User: The target is an XRE family transcriptional regulator from Streptosporangiales: MPTSPSSSAQVARQQLGDQLRNMRRDARLTGREFARQAGWADATNVTKVEKAQRTITPDHVRLWCRICGQPPEREAELLAEQESVSQMWQTYAQLAKSAGGGLKARQERLRDRYWRVKRQRTYQTKVIPGLLQTEAMMTFYLTQARVEQHLERDDVAEAVIARMDRQGALNRLDALWGFILEEDVLWYRPGPADVHREQLRYLINMIDSGRQNIFLGVIPRDIDRHGVIPGEAFIMDDDTLVTVELISGYLRLTRPDEIRMYGEAWDRLLSIAVHGRQARYLMERALGALG

The starting design is an 84-residue minibinder: SKISEEAKNILQVVIFISINLKPILKLAKEAKEMLKKEGSSKEIKELIEAVEEVIEDAKEKIANGEDKLKEELYLKLLEKLQKF

Folding the sequences together gives this model.
């Protein structure tokens, strides 16, 4: 039975809450005694925070640590965990409310990710990966994202510039970029044919360039997959972060056991992907169908 | 190119395997044997040495029940492969 993103996030929030409860109990404070020291009318808020029935904020972590007499290094550990838990699932509605919630700011916040990573692996089933998009394709996708997410500010042109700037990371001599695309990605035509044609020619030119720090693989539609089942698209940074984009937001996974599962999925997908000349052929077929 | 497309393709796959050390070991050994047949230039010898480091680390990690190659070996292998 598959675990939903919100189910995994709730487990992580509950684990943080359990640590706060254990801290209070180790300090020998009842919920009522804690509430009194917090300036709260009763223990209800204490219970809701500790059971993750209310969002656990950085101020909650600081409050529990202060009342329970915890040292600064323990507080720092819990604040880092709180940040990880709060970032695990983010909706686009929440991102729109934050300072700098436009498309440009969103692209700029991702810049450090691409200059820091050493081995990034991207599996896509529906769209051309952002690092591989032409300017025209970026403009199309970011325009659709603005419309679909109801963003009042039209900063698409600025966001395209920021996204194109971060594509310079592909030229880093100390980084490896793996891409695996389901073949359907080459065939989907969400926008104008000339934009898609230019995009396919860009991918073909990338293969022809002979760059070996970029792996560009395609899983053909009509092969025996040997039990390799397609899953969700994802981006995996080294062995420290996986992100999954959904319609309503995205998920950040940092737990080593979850990251290992995506590494295993990547290796299975890699085992059935073609690259080099064979991937080029599939791209040429899709390009030819556009006329 | 001074080495076969097949050897290049195998080594690219090795570089991009995420965590599965047994395929790394199998493919690296296969690539090593191909490279030995393809020449003895300085560049080929250096590439074989990088491949041998991957083989030895993978063997050690498998024997110890570990599942990650030394990260610097991926970039070292890329550096030597890029000469071809």
């Amino acid at each position: 039975m598959p675990t939903s993103p919100s189910s995994s996030a709730q487990v992580a929030r509950q684990q943080l809450g359990d640590q706060l409860r254990n801290m209070r109990r180790d300090a020998r404070l009842t919920g009522r005694e804690f509430a009194r020291q917090a300036g709260w009318a009763d223990a209800t808020n204490v219970t809701k925070v500790e059971k993750a029935q209310r969002t656990i904020t950085p101020d909650h972590v600081r409050l529990w640590c202060r009342i329970c007499g915890q040292p600064p290094e323990r507080e720092a550990e819990l604040l880092a965990e709180q940040e990880s838990v709060s970032q695990m699932w983010q909706t686009y509605a929440q991102l729109a409310k934050s300072a700098g919630g436009g498309l440009k700011a969103r692209q700029e916040r991702l810049r450090d990710r691409y200059w820091r990573v050493k081995r990034q692996r991207t599996y896509q089933t529906k769209v051309i990966p952002g690092l591989l998009q032409t300017e025209a394709m970026m403009t199309f996708y970011l325009t659709q994202a603005r419309v679909e997410q109801h963003l009042e500010r039209d900063d698409v042109a600025e966001a395209v510039i920021a996204r194109m700037d971060r594509q310079g990371a592909l030229n880093r001599l100390d980084a490896l970029w793996g891409f695996i695309l389901e073949e359907d990605v080459l065939w989907y035509r969400p926008g104008p044919a000339d934009v898609h044609r230019e995009q396919l020619r860009y991918l073909i030119n990338m293969i022809d360039s002979g760059r070996q720090n970029i792996f560009l693989g395609v899983i053909p539609r009509d092969i025996d997959r040997h039990g390799v089942i397609p899953g969700e698209a994802f981006i995996m940074d080294d062995d420290t972060l996986v992100t999954v984009e959904l319609i309503s937001g995205y998920l950040r996974l940092t737990r080593p056991d979850e990251i290992r599962m995506y590494g295993e999925a990547w290796d299975r997908l890699l085992s059935i992907a073609v690259h080099g000349r064979q991937a080029r052929y599939l791209m040429e077929r899709a390009l030819g169908a556009l006329g | 190119s001074k080495i076969s497309e097949e050897a290049k393709n195998i080594l690219q796959v090795v570089i991009f395997i995420s965590i599965n050390l047994k395929p790394i070991l199998k493919l690296a050994k296969e690539a090593k044997e191909m490279l030995k047949k393809e020449g003895s230039s300085k560049e080929i010898k250096e590439l074989i040495e990088a491949v041998e480091e991957v083989i030895e680390d993978a063997k050690e990690k498998i024997a110890n029940g570990e599942d990650k190659l030394k990260e610097e070996l991926y970039l070292k292998l890329l550096e030597k492969l890029q000469k071809f």

Where do they meet?

Advisor: All structures and outcomes here are computed, not measured. The site spans target strands, loops and helices, and its residues are all numbered above 100, so lower numbers belong to the binder. The binder's first helix sets Phe16 against the target's Leu176, Trp177, Gly178 and Phe215. The following loop hydrogen-bonds through its backbone to target Arg119 and Asp267, and the fourth helix lies across Arg119, Leu176 and Gln212.

User: With that design as the baseline, what do tryptophan in place of Ser18 and tyrosine in place of Ile19 do?

Advisor: The modelled interaction is essentially unchanged, so the baseline stays. In the loop, Trp18 trades serine's hydrogen bond to target Arg121 for packing against Arg119, Arg121, Asp238 and Asp239, while Tyr19 keeps isoleucine's partners. Target Arg119 loses its bonds to binder Ile17 and Glu71, which may offset the added packing.

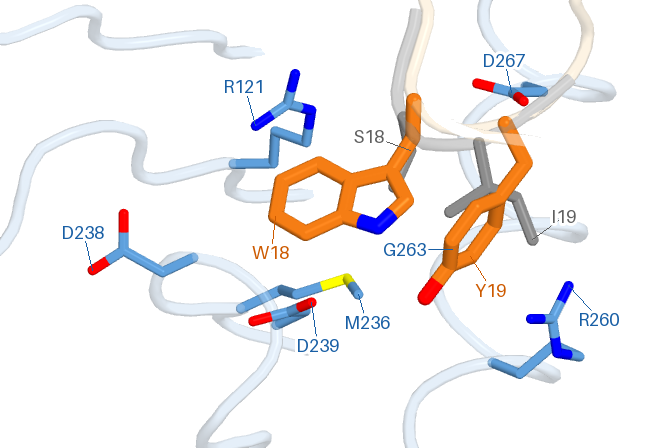
Tryptophan in place of Ser18 and tyrosine in place of Ile19, with old side chains gray, new ones orange, and target residues, including Arg121 and Asp267, blue. Throughout, dashed lines are the polar contacts of just the one model drawn; the text counts only contacts that most of the models share.

User: What about aspartate in place of Ser18 and isoleucine in place of Glu71?

Advisor: This step is computed to be neutral, and neither edit is kept. Asp18 forms salt bridges with target Arg119 and Arg121, while position 71, in the fourth helix, exchanges its salt bridge to Arg119 for nonpolar contact. The effects may cancel.

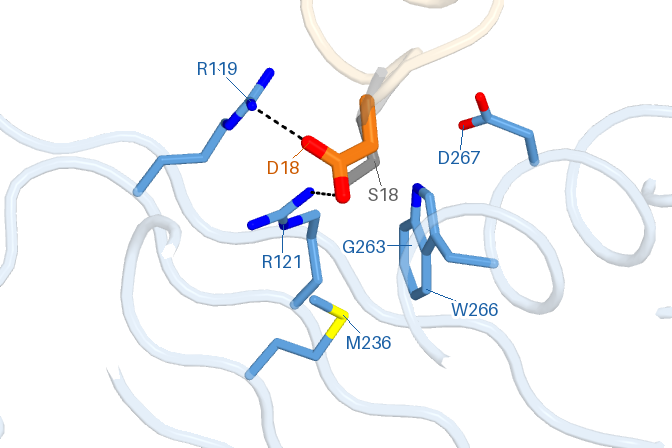
Aspartate in place of Ser18, beside target Arg119 and Arg121.

User: And glutamate in place of Ile15, with tyrosine in place of Asn20?

Advisor: That is a large predicted loss, and the baseline stands. Ile15 rests against target Leu176, and the Asn20 backbone bonds to Asp267, but the variant cannot be placed reliably. A charge beside leucine or a bulky ring in the loop could be responsible; the step doesn't separate them.

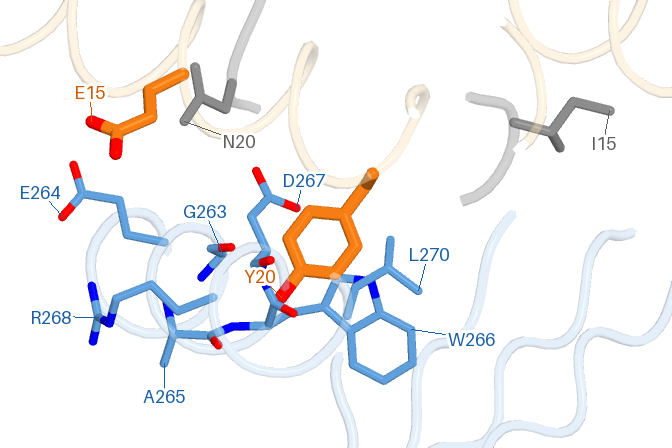
Glutamate in place of Ile15 and tyrosine in place of Asn20, overlaid on the earlier design's pose near target Trp266 and Asp267.

User: How do methionine in place of Ile15 and threonine in place of Ile17 fare?

Advisor: The modelled interaction gets stronger, and both edits enter the baseline. Met15, in the first helix, retains the contact with target Leu176. Thr17 keeps its backbone bond to Arg119 but, like binder Val13, stops touching Leu270. Meanwhile binder Gln12 and Phe16 gain packing against target Phe215 and Ile214, respectively. The helix may sit better, though neither edit can be credited alone.

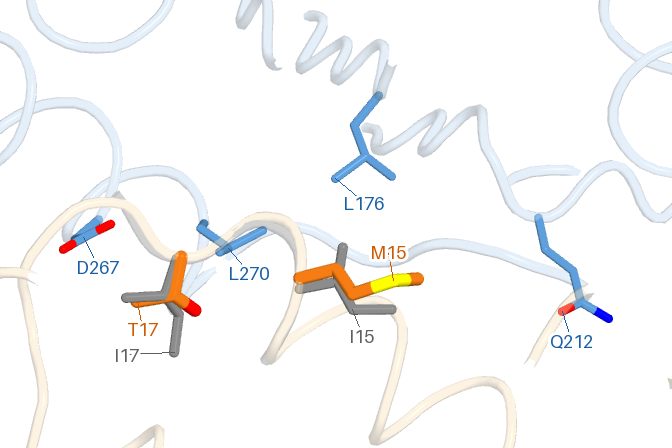
Methionine in place of Ile15 and threonine in place of Ile17, with target Leu176 and Leu270.

User: What happens with glycine in place of Met15 and alanine in place of Ser18?

Advisor: The prediction hardly moves, so the baseline holds. Gly15 gives up target Leu176 but still bonds through its backbone to Arg119. Ala18 loses the hydroxyl's bond to Arg121 and picks up contact with Trp266. Neither old side chain appears indispensable.

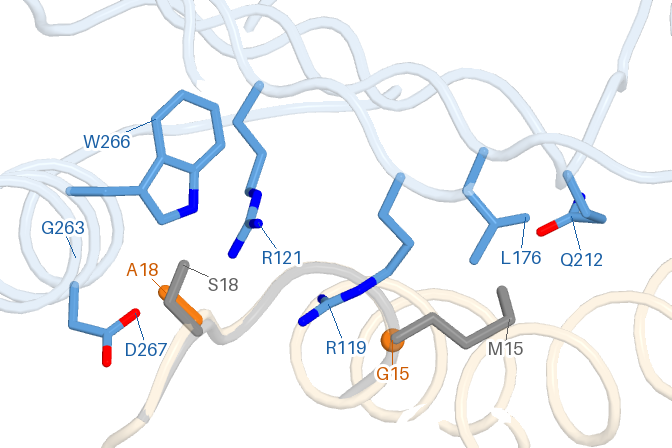
Glycine in place of Met15 and alanine in place of Ser18, near target Arg121, Leu176 and Trp266.

User: Serine in place of Lys8 and asparagine in place of Ile19?

Advisor: Predicted binding stays level, and neither carries forward. Lys8, in the first helix, only grazes target Gln212, whereas serine hydrogen-bonds to it. Asn19 bonds to the backbone of Arg260 and still lies against Gly263 and Glu264. Binder Gln12 and Phe16 lose their recently gained packing, perhaps balancing the new bonds.

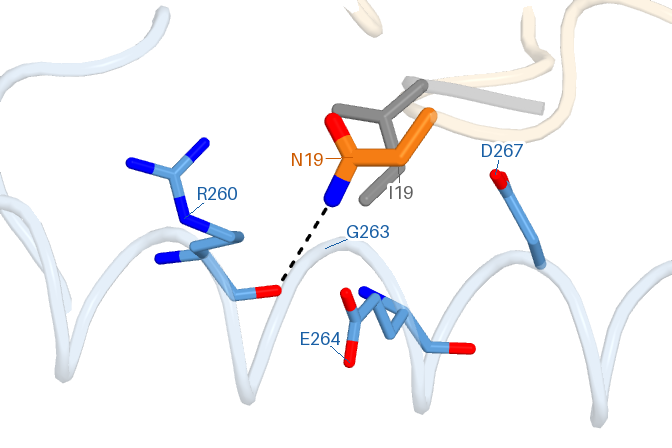
Asparagine in place of Ile19, alongside target Arg260, Gly263 and Glu264.

User: What of aspartate in place of Asn9 and asparagine in place of Gln82?

Advisor: There is no appreciable predicted change, and the baseline remains. Asp9 leans on target His275 just as asparagine does. In the fourth helix, Asn82 turns a glancing contact with Gln212 into closer packing, without evident benefit.

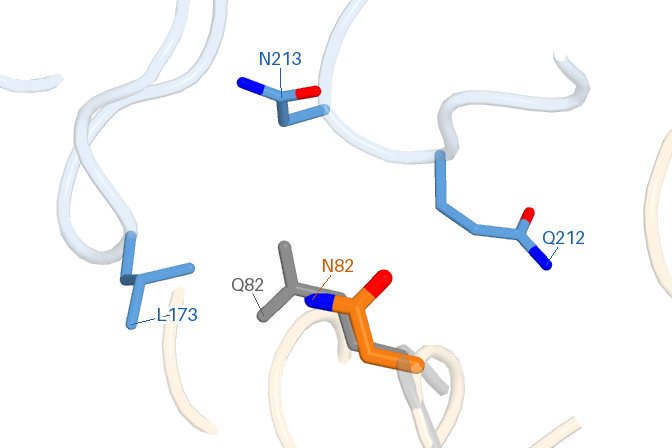
Asparagine in place of Gln82, with target Leu173, Gln212 and Asn213.

User: Suppose serine in place of Lys8 comes with threonine in place of Phe84.

Advisor: The pair is computed to make little difference and is set aside. This time Ser8 merely brushes target Gln212, so its earlier hydrogen bond looks fragile. Position 84, at the binder's end, has no lasting target contact either way.

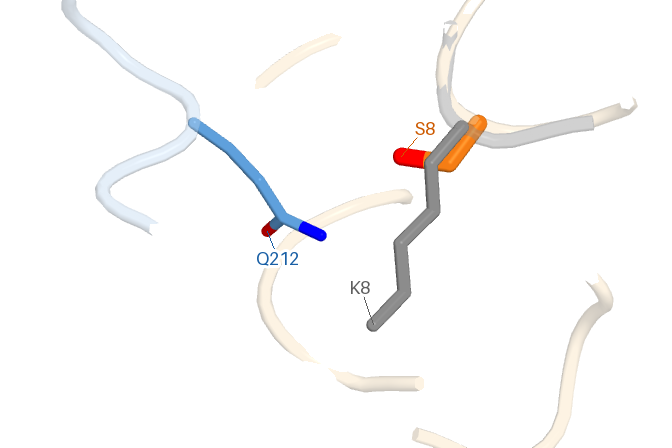
Serine in place of Lys8, next to target Gln212.

User: And alanine in place of Leu78, with glutamine in place of Phe84?

Advisor: This step is computed to be favorable and becomes the baseline. Leu78, in the fourth helix, presses on target Leu176, Gln212 and Asn213, whereas alanine only skims that patch. Binder Gln12 switches its hydrogen bonds from the backbone of target Gln212 and Ile214 to the side chains of Gln212 and His275, and Met15 leaves Leu176. Less bulk may let the helices resettle, but Gln84 could contribute even without a stable contact.

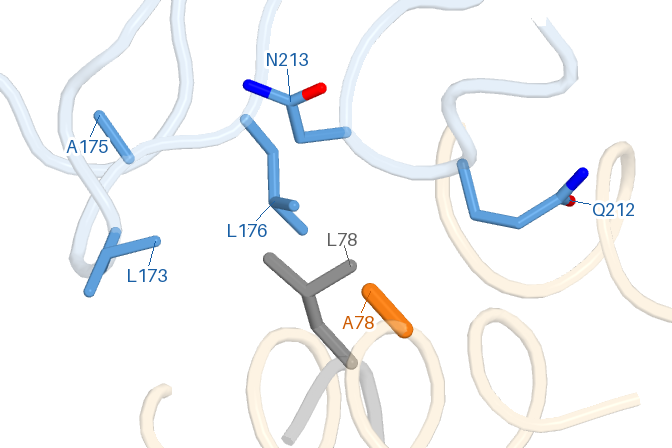
Alanine in place of Leu78, facing target Leu176, Gln212 and Asn213.

User: How about lysine in place of Glu6 and valine in place of Ile19?

Advisor: The modelled interaction holds steady, as does the baseline. Position 6 engages the target with neither charge. Valine, branched like isoleucine, preserves the contacts with target Gly263 and Glu264 and the backbone bond to Asp267.

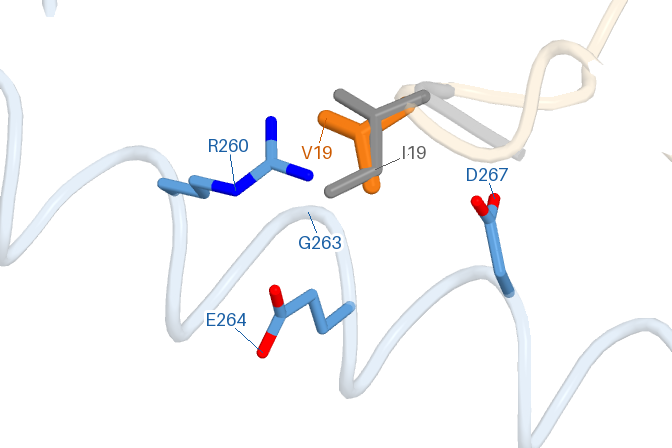
Valine in place of Ile19, by target Gly263, Glu264 and Asp267.

User: Valine in place of Pro23 and alanine in place of Leu73?

Advisor: Neither gain nor loss is predicted, so both are dropped. These positions, in the second and fourth helices, make no persistent target contact before or after. Binder Gln12 changes hydrogen-bond partners again, with no apparent net effect.

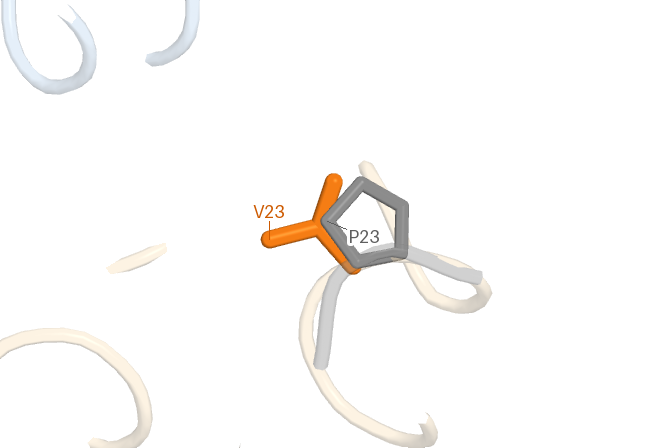
Valine in place of Pro23, with no target residue near enough to draw.

User: What comes of proline in place of Asp67 and isoleucine in place of Glu71?

Advisor: A predicted gain, and both join the baseline. Glu71 pairs with target Arg119 but also sits near the like-charged Asp238. Isoleucine packs against Arg119 and plausibly relieves that repulsion. Pro67 gives up a faint contact with Arg260 and may stiffen its loop, while binder Phe16 now reaches Asn213 and Ile214. Ile71 brings no predicted gain in the earlier pairing with Asp18, so the proline or the surrounding sequence may matter.

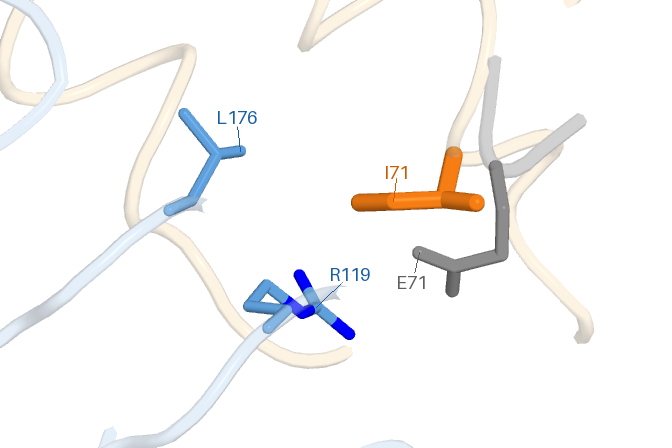
Isoleucine in place of Glu71, with target Arg119 and Leu176.

User: What about valine in place of Glu5 and leucine in place of Ile19?

Advisor: The modelled interaction gets weaker, so the baseline is retained. Val5 loses glutamate's slight contact with target Arg277, and presumably some charge attraction. Leu19 adds contact with Arg260, while binder Gln12 loses its bonds to Gln212 and His275. Those bonds also vanish in a neutral step, so the contacts don't fully explain the loss.

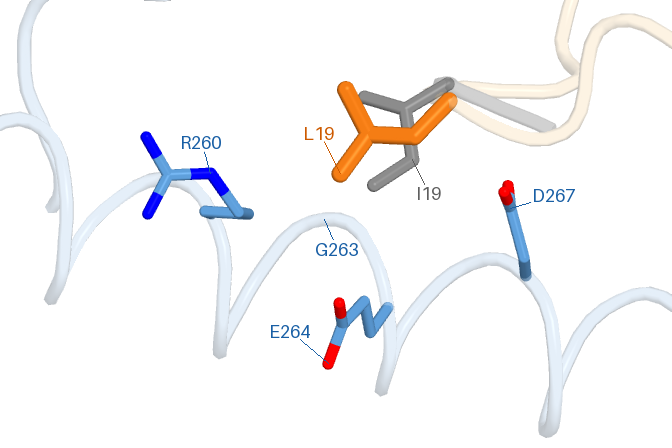
Leucine in place of Ile19, near target Arg260, Gly263 and Glu264.

User: And isoleucine in place of Thr17, with valine in place of Ile19?

Advisor: Computed binding is about the same, and neither edit is adopted. Ile17 regains target Leu270 and Val19 keeps isoleucine's contacts, but binder Phe16 loses Asn213 and Ile214. Threonine therefore seems inessential at position 17.

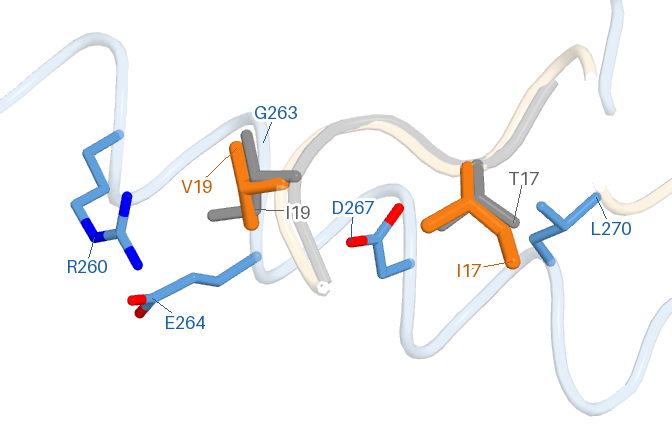
Isoleucine in place of Thr17 and valine in place of Ile19, with target Asp267 and Leu270.

User: Which design comes out best overall?

Advisor: The one carrying Met15, Thr17, Pro67, Ile71, Ala78 and Gln84, with a confidently modelled interface and a large predicted gain over the start: SKISEEAKNILQVVMFTSINLKPILKLAKEAKEMLKKEGSSKEIKELIEAVEEVIEDAKEKIANGEPKLKIELYLKLAEKLQKQ

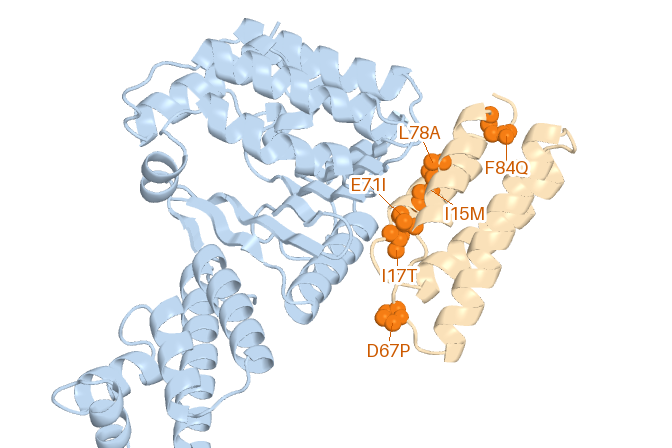
The whole final complex, with the target pale blue, the binder pale orange and side chains that differ from the start as orange spheres.

User: What does this target want from a binder?

Advisor: The predictions favor an interface built around aromatic Phe16, against target Leu176, Trp177 and Phe215, and the backbone of binder residues 17 to 20, bonded to Arg119 and Asp267. Polar Gln12 and Gln82 bond around target Gln212, and nonpolar Leu75 covers Leu176. Positions 12, 16 and 75 are never edited, so their importance is inferred from contacts.

The favored combinations are methionine at 15 with threonine at 17, small alanine at 78 with glutamine at 84, and proline at 67 with uncharged isoleucine at 71. Positions 18 and 19 tolerate varied side chains, but added bulk or polar bonds there bring no predicted gain in the pairs tried. The predictions argue against Glu15 with Tyr20 above all, and also against Val5 with Leu19.